Interviewer: The target is a DUF29 domain-containing protein from Cyanophyceae: MAKLTHNTPQTLYDSDYHHWLEITIKQLKCQDFSALDLKNLIEELESVGRSDLRTVNSLLKQIIIHRLKLEHLPDIEPRKYWHKEINNFQEQLEDLLTTLLKNKIDLDTIYNRAKRDILDDYNLELPSDCPYSLNELLKF

The starting nanobody, numbered sequentially along its chain, is: QVQLVESGGGLVQAEGSLRLSCLVSGDVGYTYSMGWYRQAPGKQREFVARIYSSGRIFYADSVRGRFTISKDNSKKTLYLQMGSLQPEDTAVYYCRLASYGAYWGQGTQVTVSS

Here is the predicted structure of the unmutated complex.
Amino acid sequence: MAKLTHNTPQTLYDSDYHHWLEITIKQLKCQDFSALDLKNLIEELESVGRSDLRTVNSLLKQIIIHRLKLEHLPDIEPRKYWHKEINNFQEQLEDLLTTLLKNKIDLDTIYNRAKRDILDDYNLELPSDCPYSLNELLKF
Amino acid sequence: QVQLVESGGGLVQAEGSLRLSCLVSGDVGYTYSMGWYRQAPGKQREFVARIYSSGRIFYADSVRGRFTISKDNSKKTLYLQMGSLQPEDTAVYYCRLASYGAYWGQGTQVTVSS
């Protein structure tokens, strides 16, 4: 199907993003690669990948902070909602994680950031290395 | 509904050994970790040792190399083997279980004489 020369996919990217998406998806389904806005498509795919990994890292950090507070603060009253919050973060991770994203997780970096946040507020002895496995963090 | 009962405390001479036990009863739910804390008179309660659900163990610097934490899941019992005891180890020792929050035992007195 021929397109007008004055309304290219690159021009649509800037002016009508959702229409650009529709055309780009149609081009891919029809294997019409010659008209594909390759530059903007690659950027969008890279942006999605960066956004998903940042979300995964943030959710894992939140789980670790909750675990560290629950396990290391001596005078925490039993709170059922902290367990529910961990479960909620784990459910959000199930919706986002792929095998590729799992392979990009740097758990030691996430743990060190969580540890720094805790130690800003509390005087605790904490392990130098993450005491949790990734599988453990994902399944509770 | 959750109860932690410590036992095995007592009076021991310096360089001696004691083994503390903590029996867990009731519906615990998720157990994230179990551990021991201690409190000497006039001091804040301090961390001693922890065993995480992963099986990883973490000790306070003051007891590393002298104390060993372990658990027996079939007996629902946490242990603390204390060796090379010194007078500064004198304290009430508390078992702690992390689940929905922290659960504590009533404590067992350990007294180390010089």
């Amino acid at each position: 199907m021929a397109k007008l020369t004055h309304n290219t996919p690159q021009t649509l990217y800037d002016s009508d993003y959702h229409h650009w998406l529709e055309i780009t998806i149609k081009q891919l389904k029809c294997q019409d690669f010659s008209a594909l806005d390759l530059k903007n498509l690659i950027e969008e795919l890279e942006s999605v990948g960066r956004s998903d990994l940042r979300t995964v890292n943030s959710l894992l950090k939140q789980i670790i902070i909750h675990r560290l507070k629950l396990e290391h603060l001596p005078d925490i009253e039993p709170r059922k909602y902290w367990h529910k919050e961990i479960n909620n973060f784990q459910e959000q991770l199930e919706d986002l994680l792929t095998t590729l994203l799992k392979n990009k997780i740097d758990l030691d970096t996430i743990y060190n950031r969580a540890k720094r946040d805790i130690l800003d507020d509390y005087n605790l002895e904490l392990p130098s290395d993450c005491p949790y496995s990734l599988n453990e963090l994902l399944k509770f | 509904q959750v109860q932690l009962v410590e036992s095995g405390g007592g009076l021991v001479q310096a360089e001696g050994s004691l083994r503390l036990s903590c029996l867990v009863s009731g519906d615990v739910g998720y157990t994230y970790s179990m551990g021991w804390y201690r409190q000497a008179p006039g001091k804040q309660r301090e961390f001693v040792a922890r065993i995480y659900s992963s099986g990883r163990i973490f000790y306070a610097d003051s007891v590393r190399g002298r104390f060993t934490i372990s658990k027996d899941n079939s007996k629902k019992t946490l242990y603390l083997q204390m060796g090379s005891l010194q007078p500064e180890d004198t304290a009430v020792y508390y078992c702690r279980l992390a689940s929905y929050g922290a659960y504590w035992g009533q404590g067992t007195q350990v007294t180390v004489s010089s």

Designer: Every structure and binding effect here is a computational prediction, not a measurement.

Interviewer: What does S33N do in the nanobody's CDR1?

Designer: It is predicted to diminish binding. S33 rests against the target's E71, while the mutant has no reliable placement. Asparagine may be too bulky there.

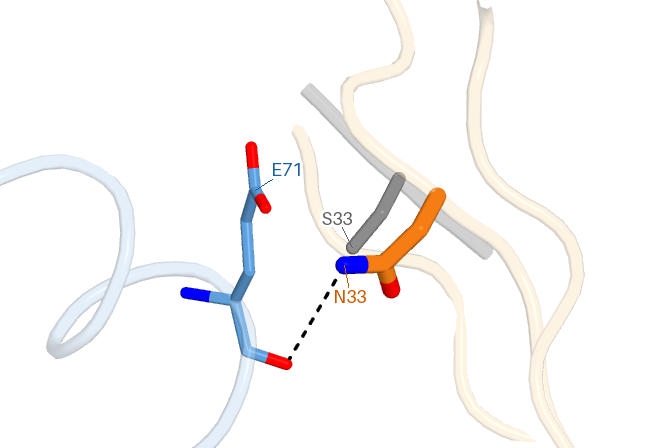
S33N beside target E71, with the old side chain gray, the new one orange and target residues blue. Here and below, any dashes link polar atoms that lie close in one sampled model; the description keeps to bonds found in a majority of the models.

Interviewer: And Y32R together with S33T?

Designer: That mutant is expected to be a weaker binder. Y32 lies against target R67, L70, E71 and H83, and hydrogen-bonds to H83. Arginine might clash electrostatically with R67, but the new pose is uncertain and neither swap is isolated.

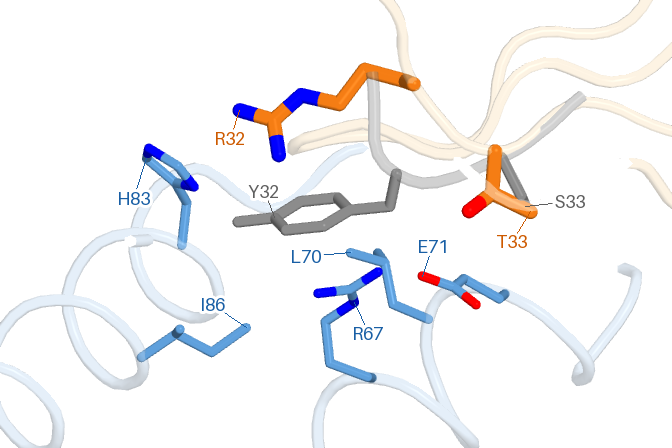
Y32R and S33T, overlaid on the earlier pose, with target R67, L70, E71 and H83.

Interviewer: What about R50K in CDR2?

Designer: The swap is predicted to diminish binding. R50 hydrogen-bonds to the target's H72 and E71 backbone, and lysine yields no dependable pose. The charge is unchanged, so arginine's reach and forked tip probably matter.

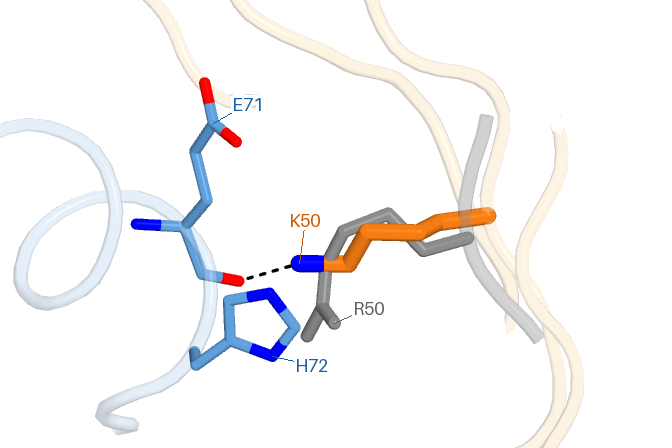
R50K with target E71 and H72.

Interviewer: How does Y32K fare alone?

Designer: Expect a weaker binder, again without a settled pose. Lysine presumably cannot replace the ring's broad contact with the target helices around L70 and H83.

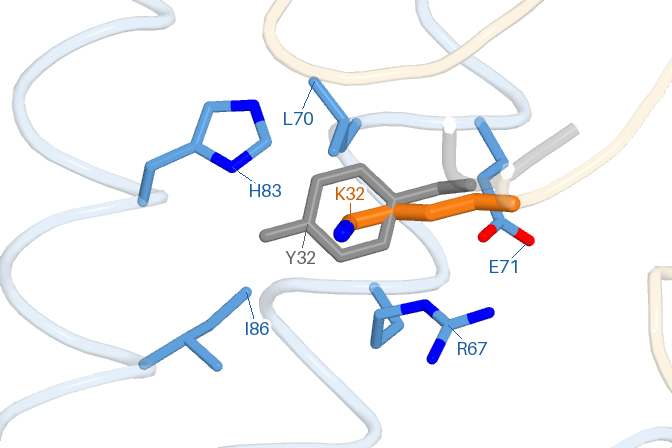
Y32K with target R67, L70, E71 and H83.

Interviewer: What happens with A102D in CDR3?

Designer: It is predicted to boost binding, and becomes the current lead. Alanine only grazes target P78. Aspartate forms a salt bridge with R79 and hydrogen-bonds to the D75 backbone, apparently outweighing D75's like charge. The nanobody's R45 also pairs with D75, and its S99 backbone bonds to R79.

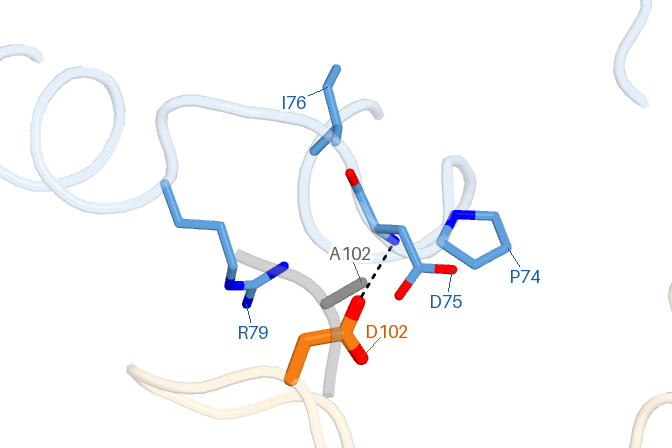
A102D with target P74, D75 and R79.

Interviewer: And adding R56Y in CDR2?

Designer: This mutant is expected to be a stronger binder, so the current lead now carries both swaps. Arginine hydrogen-bonds to the target's C130 backbone, whereas tyrosine lies across P127, D129 and P131. Aromatic rings stack well on prolines, which may explain the gain.

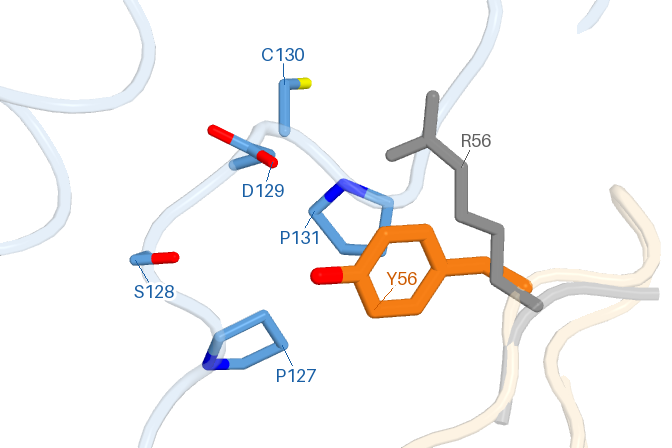
R56Y with the target loop from P127 to P131.

Interviewer: What does nearby F58L do?

Designer: It is predicted to diminish binding. Phenylalanine covers target E125, L126 and P127, but leucine misses E125. Being hydrophobic seems insufficient without the ring's breadth.

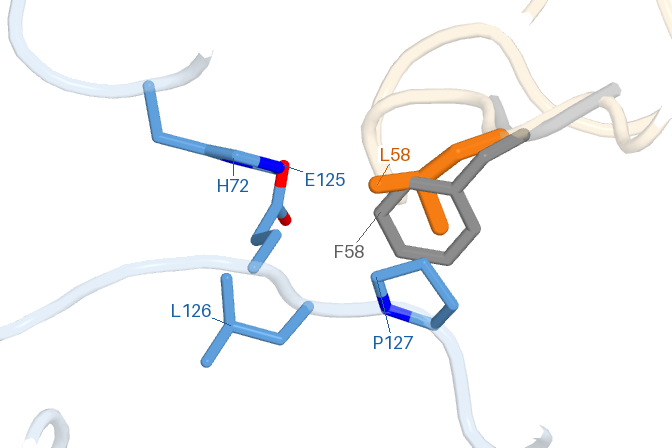
F58L with target E125, L126 and P127.

Interviewer: Suppose F58D comes with D102S?

Designer: A far weaker binder is expected, with no credible pose. The pair removes both the ring on the target loop and the charge that pairs with R79, and either loss could contribute.

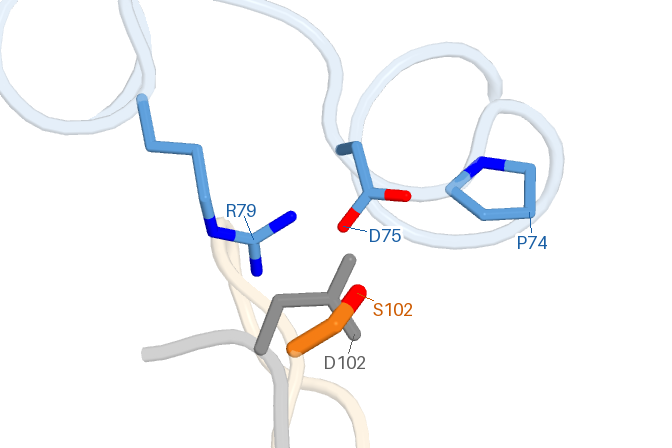
D102S, overlaid on the earlier pose, with target P74, D75 and R79.

Interviewer: How about Y30H in CDR1 with S54Y in CDR2?

Designer: Together they are predicted to diminish binding sharply. In the current lead, Y30 hydrogen-bonds to target E136 and S54 to the P131 backbone. Histidine may fall short or tyrosine may crowd the loop, but the mutant's placement is too uncertain to tell.

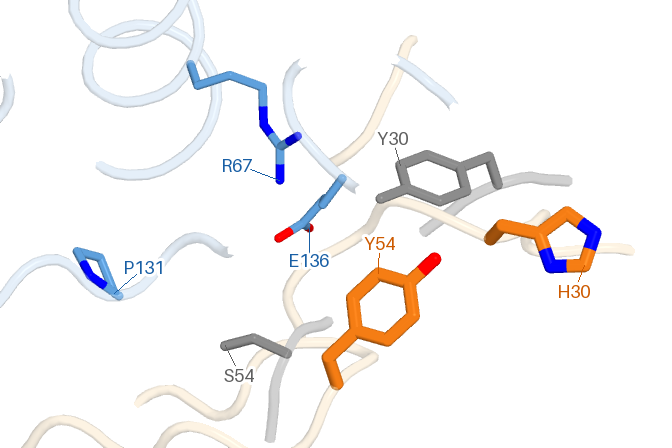
S54Y and Y30H, overlaid on the earlier pose, with target R67, P131 and E136.

Interviewer: And Y30S paired with F58D?

Designer: That is also expected to be a much weaker binder, lacking a trustworthy pose. Serine is probably too short for target E136, and aspartate would put a negative charge near E125. Their shares cannot be separated.

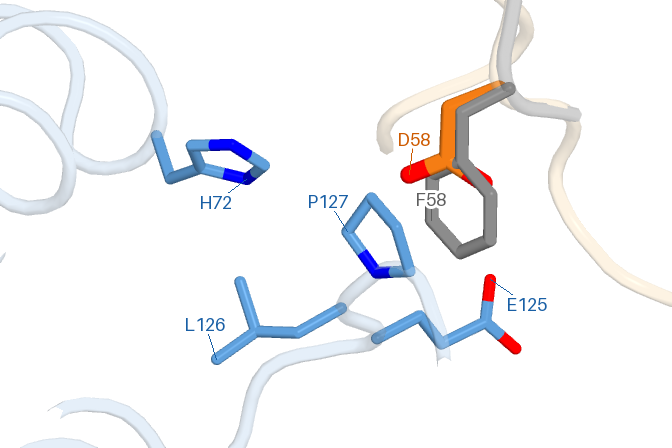
F58D, overlaid on the earlier pose, with target E125, L126 and P127.

Interviewer: What comes of R96H in CDR3?

Designer: Predicted binding is about unchanged, and the current lead stays. Arginine hydrogen-bonds to the target's L70 and E71 backbone but sits near the like charge of R79. Histidine only brushes L70 and R79. The nanobody's Y32 loses its hold on H83, while framework residues Y37, R45 and F47 gain contacts, so the changes may cancel.

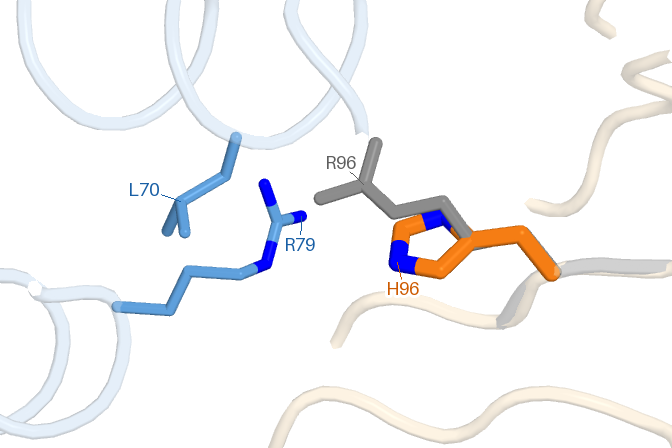
R96H with target L70 and R79, the old binder overlaid on the new pose.

Interviewer: What about F58A by itself?

Designer: It is predicted to diminish binding greatly. Alanine keeps no lasting contact with the target, and the nanobody's Y37 slips off P74. Going from phenylalanine to leucine to alanine, less coverage tracks with a poorer prediction.

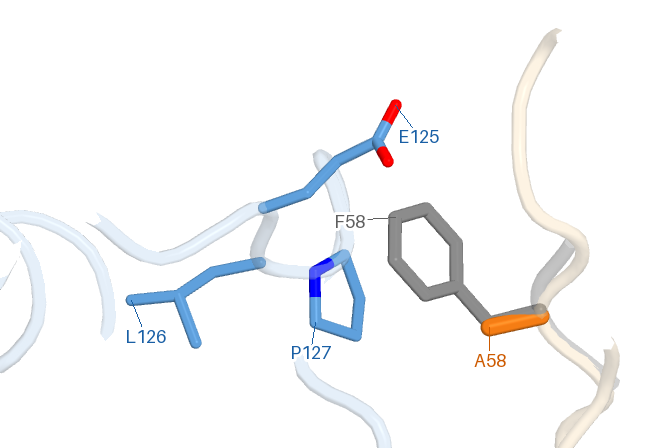
F58A with target E125, L126 and P127.

Interviewer: And T31I in CDR1 with R96Y?

Designer: The pair is predicted to boost binding, and both join the current lead. Neither residue at 31 touches the target consistently. Y96 gives up arginine's backbone bonds, keeps contact with target P74 and removes a positive charge near R79. The nanobody's Y100 also reaches K80, and its W104 hydrogen-bonds to D75. Position 96 looks the likelier cause, but neither swap appears alone.

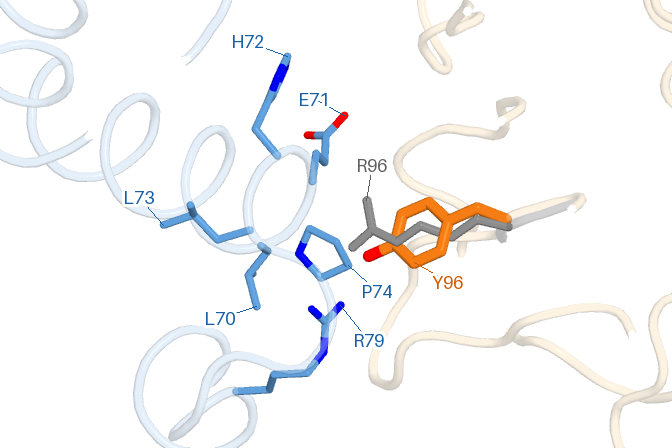
R96Y with target L70, E71, P74 and R79.

Interviewer: What does Y100D do in CDR3?

Designer: The mutant is expected to be a weaker binder. Tyrosine leans on target K80 and H83, with a backbone hydrogen bond to H83, while aspartate scarcely meets H83. The nanobody's Y32, G101 and W104 lose contacts too. Despite the positive charges nearby, a large ring seems more useful here than an acid.

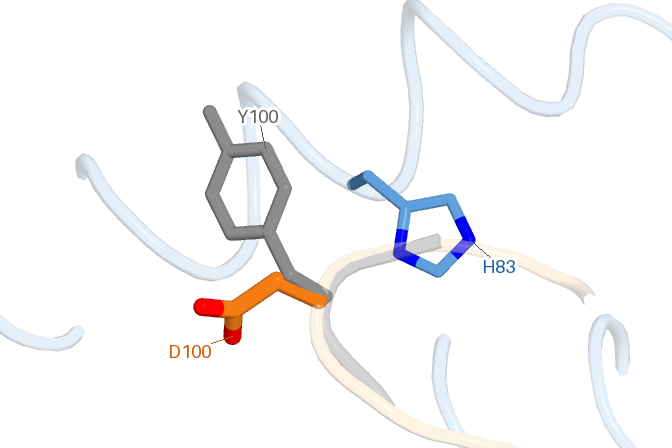
Y100D with target H83, the old binder overlaid on the new pose.

Interviewer: How do R50I and Y52D fare in CDR2?

Designer: They are predicted to diminish binding severely, leaving no convincing pose. Both original residues hydrogen-bond to target H72, and Y52 also touches E71, P127, P131 and Y132. Isoleucine cannot make those bonds and aspartate would face the acidic E71, so both may contribute.

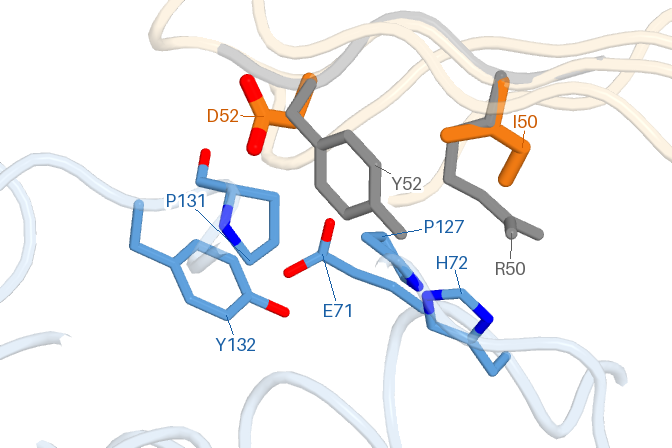
Y52D and R50I, overlaid on the earlier pose, with target E71, H72, P127, P131 and Y132.

Interviewer: And G101S in CDR3?

Designer: No real change in binding is predicted, so glycine stays. Its backbone hydrogen-bonds to target R79, which serine only skims. The contacts don't explain why that loss costs so little.

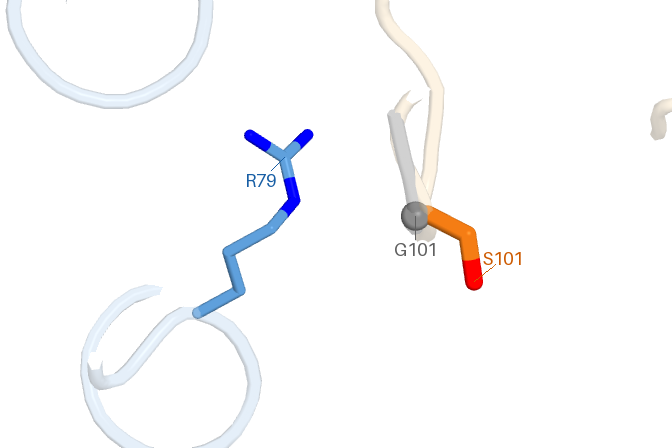
G101S with target R79.

Interviewer: What about Y32P with S53M in CDR2?

Designer: Expect a far weaker binder. Of tyrosine's target contacts, proline retains only E71, and methionine touches E136 without serine's hydrogen bond. The nanobody's S33 and Y52 also lose E71, which suggests a wider loosening, though neither swap can be singled out.

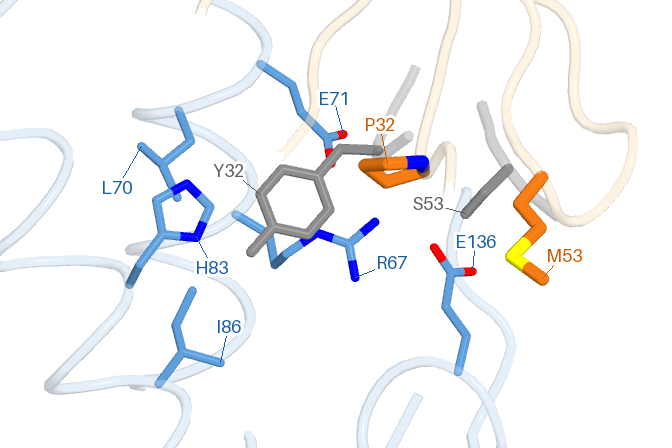
Y32P and S53M with target R67, L70, E71, H83 and E136.

Interviewer: And Y32N with Y56F?

Designer: This pair is predicted to diminish binding substantially. F56 keeps tyrosine's contacts with target P127, D129 and P131, but N32 touches only E71. The nanobody's S33 and G101 lose hydrogen bonds, and Y52 leaves E71. That points toward position 32, without proving it.

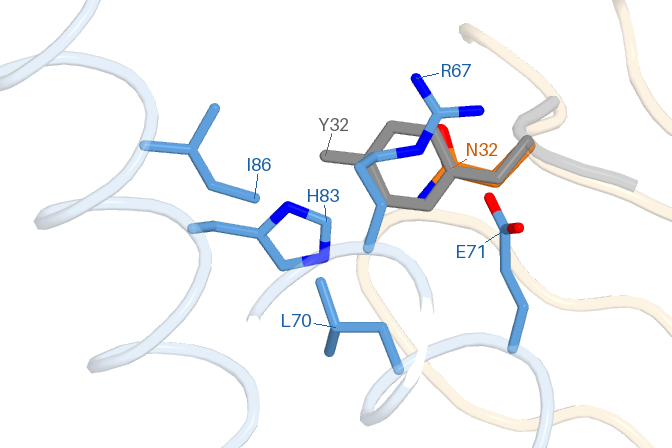
Y32N with target R67, L70, E71 and H83.

Interviewer: Which design comes out best overall?

Designer: The one carrying T31I, R56Y, R96Y and A102D. It is expected to be a far stronger binder than the start, though its modelled interface is only moderately certain. Its sequence is: QVQLVESGGGLVQAEGSLRLSCLVSGDVGYIYSMGWYRQAPGKQREFVARIYSSGYIFYADSVRGRFTISKDNSKKTLYLQMGSLQPEDTAVYYCYLASYGDYWGQGTQVTVSS

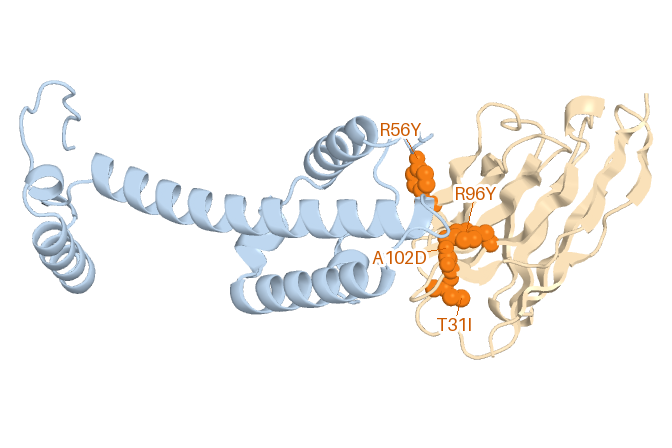
The final complex, with the target pale blue, the binder pale orange and the side chains that differ from the start as orange spheres.

Interviewer: So what does this target want from a binder?

Designer: The predictions favor broad aromatic side chains on its helices and proline-rich loop. On the nanobody, that means Y32 against the target's L70 and H83, Y100 against K80 and H83, and Y56 and F58 along the stretch from E125 to P131. Y52 bridges that loop and E71, although the evidence for it comes only from a paired swap.

They also favor well-placed polar groups: arginine at nanobody position 50 for the target's H72 and E71 backbone, a small serine at 33, and aspartate at 102 opposite R79. Position 96 is more tolerant, with tyrosine favored alongside I31. The hydrogen bonds from Y30, S53 and S54 look worth keeping, though none is changed alone.

The predictions argue against shrinking the ring at 58, giving up tyrosine at 32, or trading R50 for lysine. They also disfavor aspartate at 100, where a potentially attractive charge does not make up for the lost ring.